Biochemist: Which surface of our target, a bacterial DinB-like domain-containing protein, does this 66-residue minibinder cover?

The target sequence is: MSILTLESATFRTTDEILALVRGFDDCTLPRKEWTHAAHLTIALWHLLQFDWTESLIRVRRGIKRYNAAHGIVTTPTGGYHETLTRFWLRHVRAFLEDGRNEARSLVSLANDLVERSDKILPLDFYTRERLFSPEARAAWIEPDLRLLR

The starting binder is: MSELFRSLSPEQQREVLRRVARDFPAHAALVEELRRALAAGRAEPFLTRAVVAVYRRRYGPPPGAR

Folding the sequences together gives this model.
């Protein structure tokens, strides 16, 4: 059993999470704070409020709007990544569907999600060549190494 | 969503908040922040939207919304 302390936690308070979500929503969150942990937390926030379809639409639109506000242009090799966005949203949905998480606070969920979500996890399912292809960036593509379950 | 919640009576608002705090542990702290903001006369549309979204999914539209 993993024990998370406040000194080692990504978030100490609900207000820290709300500041992150607000900063993403109004595009004032500094680019360097738009980390893997921030991405997971934004996905978590949306899935707590909305179903899959609405969450995906809002997250996709939000990331594109945030990127535009910070001068990040989507190209075949950079910017918004559809396959990664949908991969992580599915991962967070599975995390939330785990019965062990049903009676937990927002801070507890966010910290546990971040702790359990290694940035390299998609490479268990995709080769680097496939994941970083222009096709994967532009649209959802199926993994080539292992089925998503 | 903010406009929908603000159109509710104070009693209806309290019931929405009570149900969300009871039934959605992840939102309980948000409800408390929203209660404090409303008591201070602040609108807090961001928190209101989150609370109303989960309320609507579980219970349908709040009564008397207009």
């Amino acid at each position: 059993m993993s024990i998370l302390t406040l000194e080692s936690a990504t978030f100490r308070t609900t207000d820290e999470i709300l500041a992150l979500v607000r900063g993403f929503d109004d595009c004032t969150l500094p680019r360097k704070e738009w980390t893997h942990a921030a991405h997971l937390t934004i996905a978590l926030w949306h899935l707590l409020q909305f179903d899959w379809t609405e969450s995906l639409i809002r997250v996709r639109r939000g990331i594109k709007r945030y990127n535009a506000a910070h001068g990040i242009v989507t190209t075949p090799t950079g910017g918004y990544h559809e396959t990664l966005t949908r991969f992580w949203l599915r991962h967070v949905r599975a995390f939330l569907e785990d019965g062990r998480n049903e009676a937990r606070s927002l801070v507890s969920l966010a910290n546990d999600l971040v702790e359990r979500s290694d940035k390299i996890l998609p490479l268990d399912f995709y080769t680097r060549e496939r994941l970083f292809s222009p096709e994967a960036r532009a649209a959802w593509i199926e993994p080539d190494l292992r089925l998503l379950r | 969503m903010s406009e929908l919640f603000r159109s509710l009576s104070p009693e209806q608002q309290r019931e929405v908040l009570r149900r969300v705090a009871r039934d959605f542990p992840a939102h309980a702290a948000l409800v408390e922040e929203l209660r404090r903001a409303l008591a201070a006369g602040r609108a807090e549309p961001f928190l209101t939207r989150a609370v109303v979204a989960v309320y609507r999914r579980r219970y349908g539209p709040p009564p008397g919304a207009r």

Structural biologist: A mostly helical patch, where target Leu18, Val21, Trp45, Leu48 and Phe50 offer hydrophobic surface beside polar Thr14, Asp15, Arg22 and Gln49. From the binder's third helix, Ala26 and His27 meet target Leu48, while Leu30 lies against target Leu18 and Trp45. Its fourth helix contributes Phe46, Leu47, Ala50, Ala53, Val54 and Arg57. All structures and binding changes here are computed predictions, unconfirmed by measurement. Each mutant is built on the best design so far and compared with that reference.

Biochemist: What is your verdict on Leu30Phe/Arg57Lys: a help, a hindrance, or neither?

Structural biologist: Neither, really, by prediction, so the starting design remains the reference. Binder Phe30 keeps leucine's contacts with target Leu18 and Trp45 and also reaches Leu106. At binder position 57, lysine trades arginine's packing against target Phe50 for a hydrogen bond to the backbone of target Leu47. Both mutations may be neutral, or they may cancel.

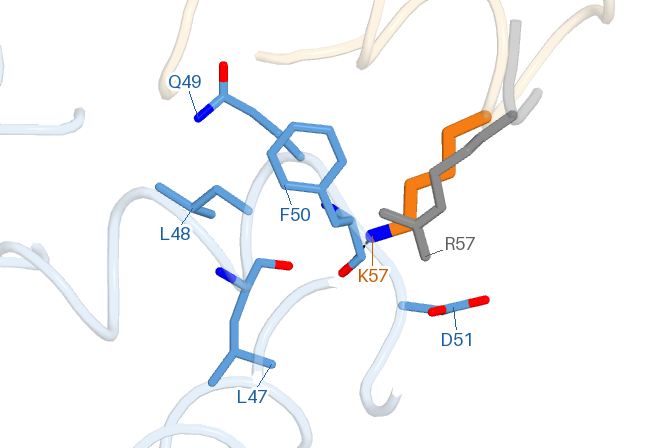
Arg57Lys is shown near target Leu47, Gln49 and Phe50, with the old side chain gray, the new one orange and target residues blue. These views use one predicted model apiece and draw its polar contacts as dashes; the discussion ignores those that don't recur across predictions.

Biochemist: Characterise the effect of Glu44Gln/Phe46Leu on binding.

Structural biologist: Unfavourable: predicted binding suffers. In the reference, binder Glu44 forms a salt bridge with target Arg22, and binder Phe46 rests against target Val21, Arg22 and Trp45. The mutant cannot be placed reliably, so its contacts are unknown. Glutamine removes the charge and leucine offers less surface than the ring; either could matter.

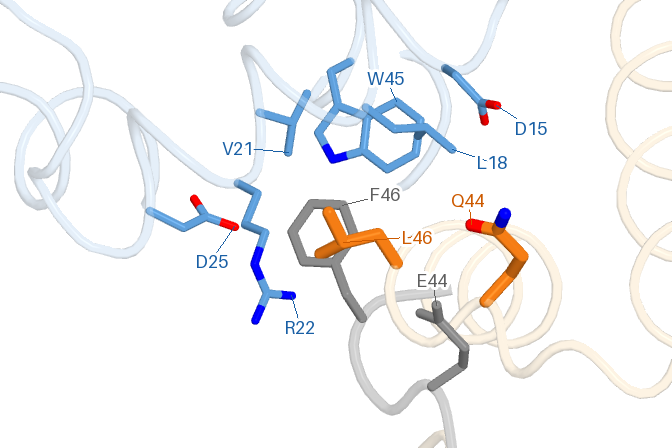
Glu44Gln/Phe46Leu is shown with target Val21, Arg22, Asp25 and Trp45.

Biochemist: Is binding gained or reduced with Ala26Gly/Leu30Phe?

Structural biologist: Reduced, and sharply, in a prediction that yields no dependable pose. Binder Ala26 normally touches target Leu48 and makes a backbone-to-backbone hydrogen bond with target Arg104. Glycine loses the methyl group and may loosen the helix presenting that bond. Since Leu30Phe is tolerated beside target Leu18 and Trp45 when paired with Arg57Lys, I suspect the glycine, though it isn't tested alone.

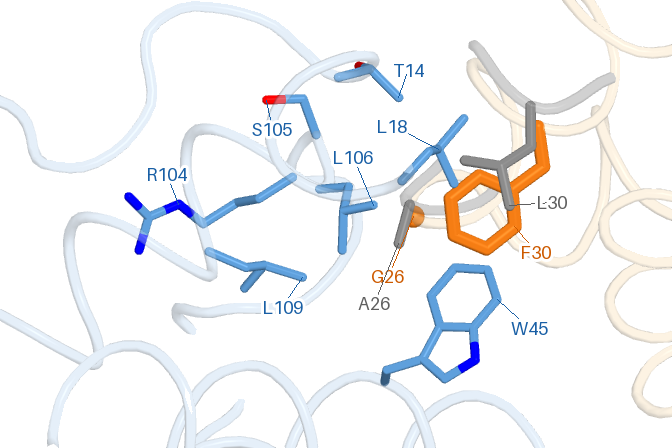
Ala26Gly/Leu30Phe is shown among target Leu18, Trp45, Arg104 and Leu106.

Biochemist: Is Leu30Met/Val54Tyr likely to be harmful to binding?

Structural biologist: Yes, likely very harmful. Binder Leu30 sits against target Leu18 and Trp45, and binder Val54 against target Gln49; where their replacements lie is uncertain. Methionine stays hydrophobic but is more flexible, while tyrosine may be too large for the space valine occupies.

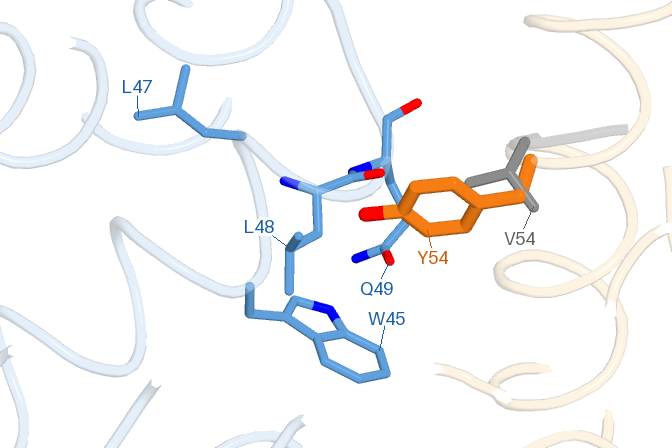
Val54Tyr is laid onto the reference pose beside target Trp45, Leu48 and Gln49.

Biochemist: Were the binder to carry Leu30Lys/Ala50Met, how would it fare?

Structural biologist: Likely worse than the reference, and the pose moves. Binder Lys30 leaves target Leu18 and Trp45 for Thr14 and a salt bridge with Asp15. Binder Met50 touches target Thr14, Leu18 and Trp45, where alanine meets Trp45 and Gln49. Binder Phe24 and His27 find new contacts around the target loop, but Pro25 loses target Ala103, and Ala26 loses target Leu48 and Arg104. Apparently the new contacts don't repay those surrendered.

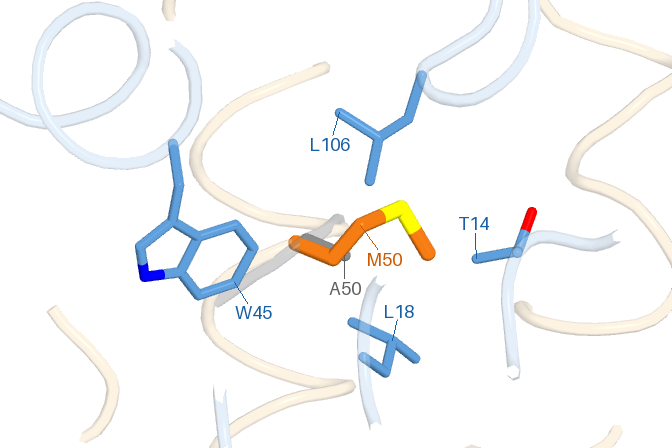
Ala50Met is shown near target Thr14, Leu18 and Trp45, with the old binder laid onto the new pose.

Biochemist: Would Ala50His/Val54Met hurt how this binder sticks?

Structural biologist: Yes, it's predicted to hurt badly, leaving no trustworthy arrangement. Binder Ala50 fits against target Trp45 and Gln49, and binder Val54, a helical turn along, also meets Gln49. Enlarging both plausibly holds the fourth helix away from the target.

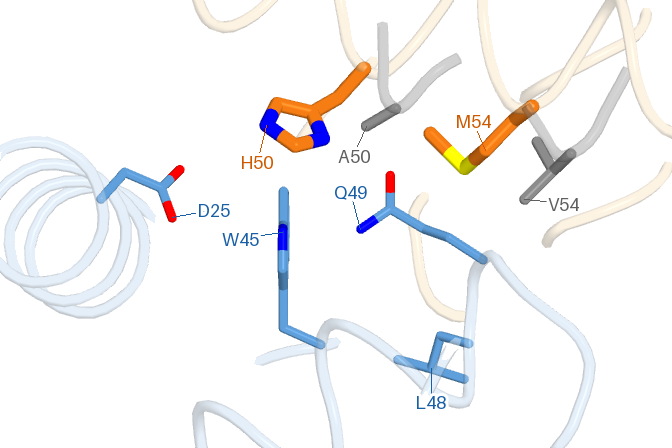
Ala50His/Val54Met is shown with target Trp45, Leu48 and Gln49.

Biochemist: Is Ala21Gly/Glu44Asp a help, a hindrance, or neither?

Structural biologist: A help, by prediction, and both mutations enter the new reference. Binder position 21 has no lasting target contact either way. Binder Asp44 keeps the salt bridge to target Arg22 with a shorter side chain, and binder Arg49 gains one with target Asp25. The shorter acid may draw this edge closer, but its contribution can't be separated from glycine's.

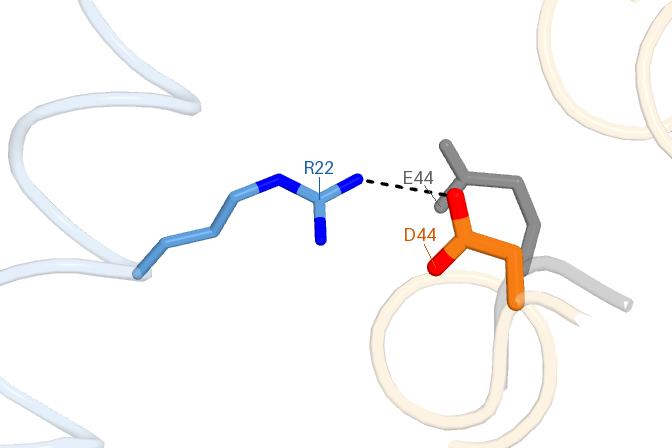
Glu44Asp is shown beside target Arg22.

Biochemist: How would you characterise Ala50Leu/Ala53His?

Structural biologist: Strongly unfavourable: modelled binding suffers, and the binder's placement becomes uncertain. In the current reference, binder Ala50 lies against target Trp45, and binder Ala53 against target Phe50. Alanine lets a helix approach aromatic side chains closely, so these larger replacements probably lack room.

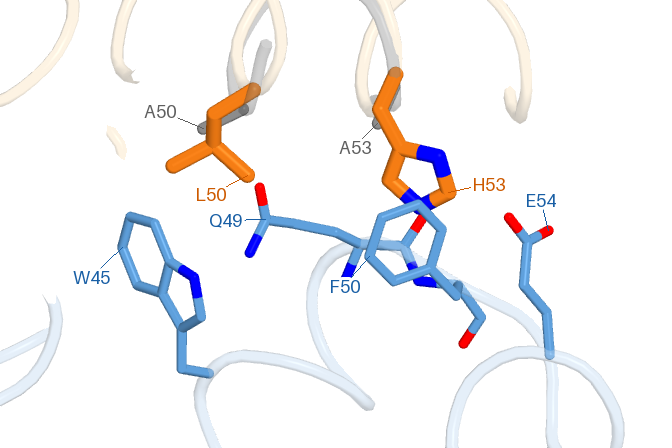
Ala50Leu/Ala53His is overlaid on the reference pose near target Trp45, Gln49 and Phe50.

Biochemist: Does Arg49Leu/Ala50Ser gain binding or reduce it?

Structural biologist: It's expected to reduce it greatly. No credible pose emerges, but leucine cannot reproduce binder Arg49's salt bridge with target Asp25. Serine at binder position 50 stays small, yet brings a hydroxyl to the nonpolar contact with target Trp45. Lost charge, added polarity or both could be responsible.

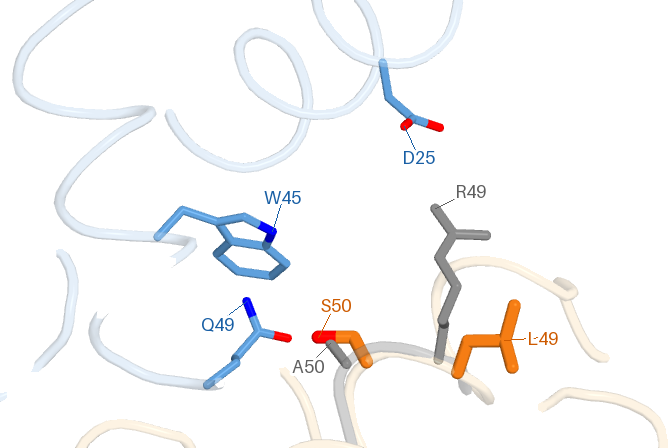
Arg49Leu/Ala50Ser is laid onto the reference pose with target Asp25, Trp45 and Gln49.

Biochemist: Is Asp23Tyr/Arg57Glu likely to do harm?

Structural biologist: Yes, likely severe harm. Binder Asp23 has no persistent target contact, whereas Arg57 in this reference lies against target Phe50 and hydrogen-bonds to the backbones of target Leu47 and Phe50. Glutamate's charged side chain cannot donate those bonds. That is a plausible cause, although the mutant's pose is unresolved and tyrosine could act indirectly.

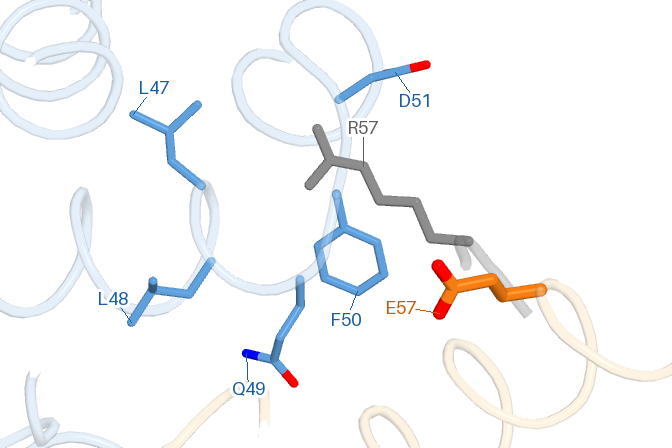
Arg57Glu is overlaid on the reference pose beside target Leu47, Phe50 and Asp51.

Biochemist: How would a binder carrying Ala26Met/Arg49Leu fare?

Structural biologist: Likely far worse than the reference, with no clear docking position. Methionine may crowd the spot where binder Ala26 meets target Leu48 and the Arg104 backbone. Arg49Leu again removes the charge that pairs with target Asp25. Both mutants containing it do poorly, but each also alters a contacting alanine.

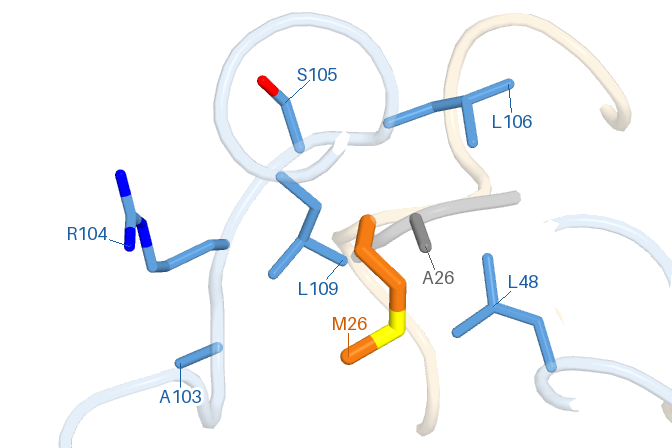
Ala26Met is laid onto the reference pose near target Leu48, Arg104 and Leu106.

Biochemist: Would Pro25Ala/Leu30Arg hurt the binder's grip?

Structural biologist: Yes, it's predicted to hurt a great deal. Binder Pro25 touches target Ala103, and binder Leu30 covers target Leu18 and Trp45. Without a reliable mutant structure I can only infer that arginine's charge is costly in that hydrophobic spot, as lysine's departure from it suggests. Losing proline's rigid ring may also matter.

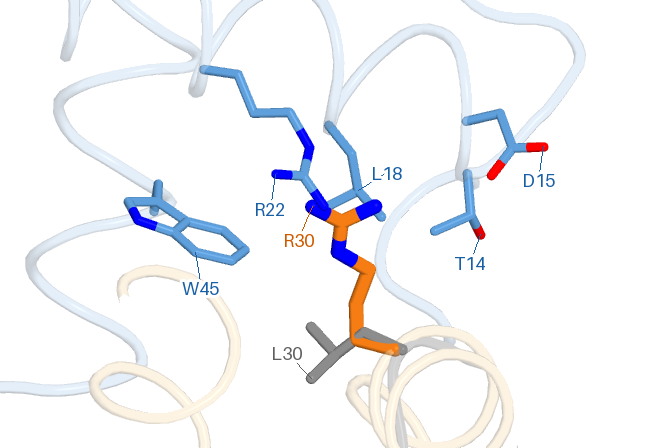
Leu30Arg is overlaid on the reference pose among target Asp15, Leu18, Arg22 and Trp45.

Biochemist: Your verdict on Ala29Leu/Ala50Gln: help, hindrance, or neither?

Structural biologist: A large predicted hindrance. Binder Ala29 meets target Thr14, and binder Ala50 meets target Trp45; their replacements can't be located with confidence. Both add bulk where the helices approach the target. Every mutant enlarging position 50 so far fares poorly, suggesting tight space, though each carries another mutation.

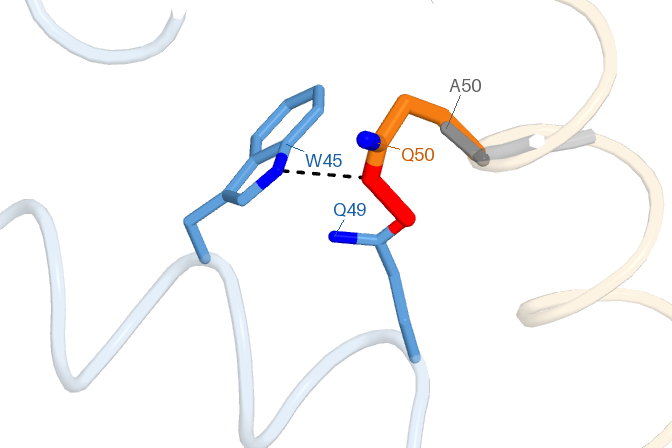
Ala50Gln is shown beside target Trp45 and Gln49.

Biochemist: Characterise what Glu33Ala/Arg57Ile does to binding.

Structural biologist: Very unfavourable: computed binding suffers, and no convincing pose remains. Binder Glu33 lies near target Asp15, so alanine ought to ease a repulsion. However, isoleucine's side chain cannot make binder Arg57's hydrogen bonds to the target backbone at Leu47 and Phe50. Any electrostatic relief seems to be outweighed.

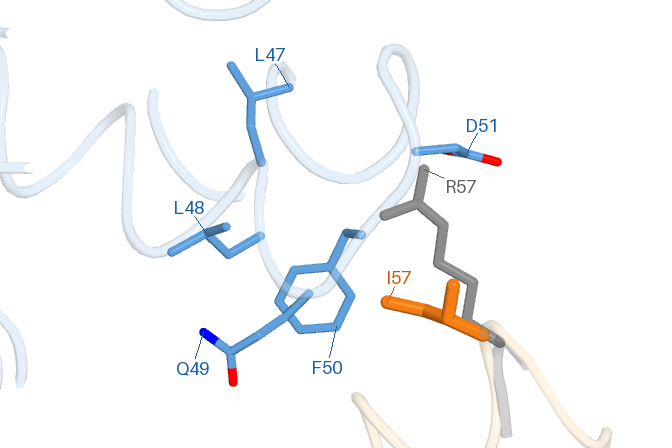
Arg57Ile is laid onto the reference pose near target Leu47, Gln49 and Phe50.

Biochemist: With Glu33Ser/Val54Asn, is binding gained or reduced?

Structural biologist: Greatly reduced, the prediction says, with the new contacts undetermined. Serine also removes the binder's negative charge near target Asp15. Asparagine replaces the valine against target Gln49 with a polar group that is a poor helix former. That could explain the loss, although binder Glu33 may have value its target contacts don't reveal.

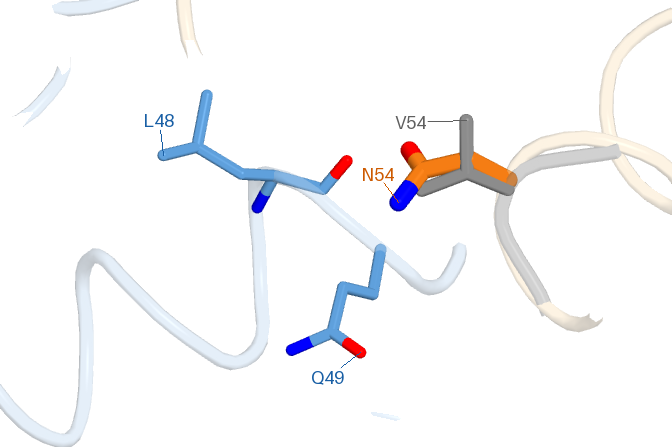
Val54Asn is shown with target Leu48 and Gln49.

Biochemist: Is Val16Leu/His27Phe likely to be harmful?

Structural biologist: No, likely highly beneficial, and this mutant becomes the reference. Binder position 16 makes no consistent target contact before or after. Binder His27 touches target Leu48, while Phe27 reaches both Leu48 and Trp45; binder Phe46 also gains contact with target Asp25. A nonpolar ring plausibly suits this hydrophobic patch better than histidine, though Leu16 could contribute through the binder's fold.

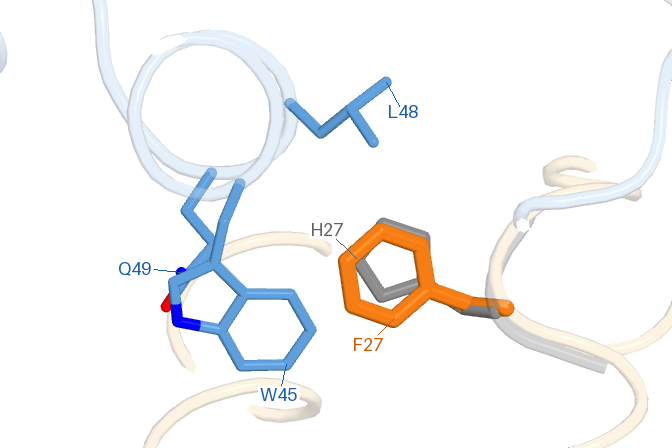
His27Phe is shown beside target Trp45, Leu48 and Gln49.

Biochemist: Were it to carry Ala43Met/Phe46Arg, how would the binder compare?

Structural biologist: Likely far worse than the reference. Neither residue at binder position 43 engages the target steadily. Binder Phe46 spans target Val21, Arg22, Asp25 and Trp45. Arginine forms salt bridges with target Asp25 and Asp26, but abandons Val21 and Trp45 and lies against the similarly charged Arg22. Binder Ala29 also loses target Thr14. Salt bridges appear a poor substitute for this hydrophobic packing.

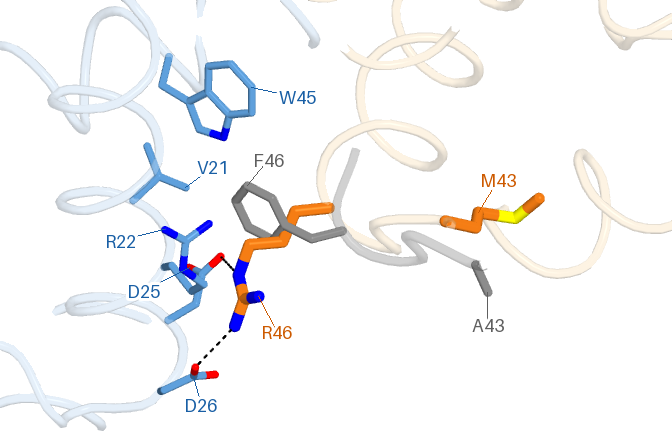
Ala43Met/Phe46Arg is shown with target Val21, Arg22, Asp25, Asp26 and Trp45.

Biochemist: Would Leu30Phe/Arg58Asn hurt how it sticks?

Structural biologist: Yes, it's predicted to hurt. Binder Phe30 retains target Leu18 and Trp45 and adds Thr14 and Leu106, while binder Phe46 gains target Leu18. Binder Arg58 only grazes target Glu102, and asparagine loses that touch. The contacts don't readily explain the decline.

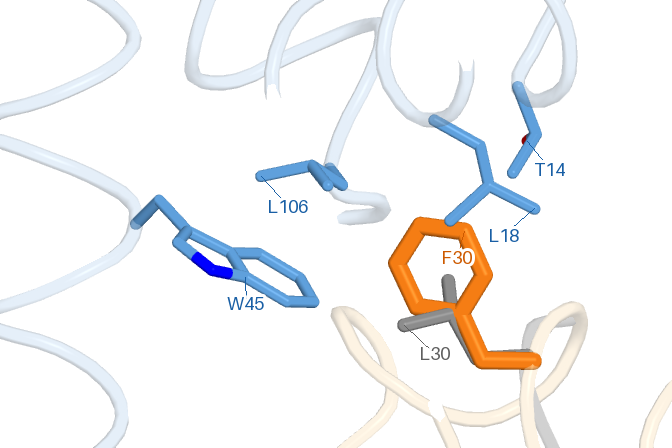
Leu30Phe is shown among target Thr14, Leu18, Trp45 and Leu106.

Biochemist: Which design comes out best overall?

Structural biologist: The one carrying Val16Leu/Ala21Gly/His27Phe/Glu44Asp. It is predicted to bind far better than the starting design, and its interface is modelled with confidence.

Its sequence is: MSELFRSLSPEQQRELLRRVGRDFPAFAALVEELRRALAAGRADPFLTRAVVAVYRRRYGPPPGAR

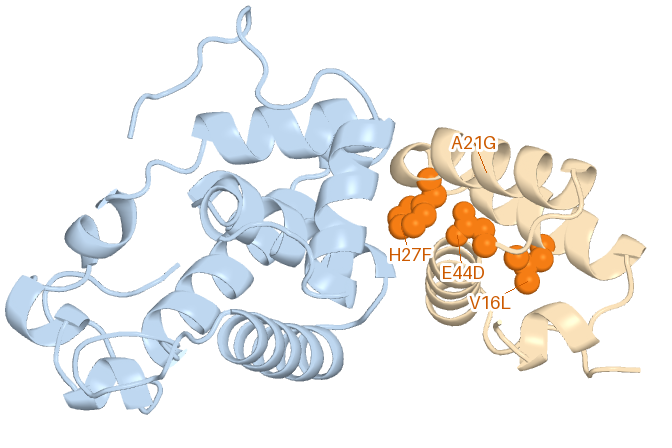
The whole final complex shows the target in pale blue and the binder in pale orange, with side chains that differ from the start as orange spheres.

Biochemist: What does this target want from a binder, then?

Structural biologist: The predictions favour hydrophobic cover around target Trp45, supplied by binder Phe27, Leu30, Phe46 and Ala50. Aromatic rings suit binder positions 27 and 46, while no mutant replacing Leu30 improves on its reference. Compact residues appear to suit the close approaches: alanine at binder positions 26, 29, 50 and 53, and valine at 54.

Around that centre, they favour binder Ala26's backbone bond to target Arg104, an acid at binder position 44 facing target Arg22, and a long hydrogen-bond donor, arginine or perhaps lysine, at binder position 57. Binder Arg49 seems worth keeping, although its salt bridge is not among the final design's contacts.

They disfavour bulk at the compact positions, positive charge at binder positions 30 and 46, and removing those polar anchors, even when new contacts appear in exchange. Because the mutations come in pairs, each preference for a single position remains an inference.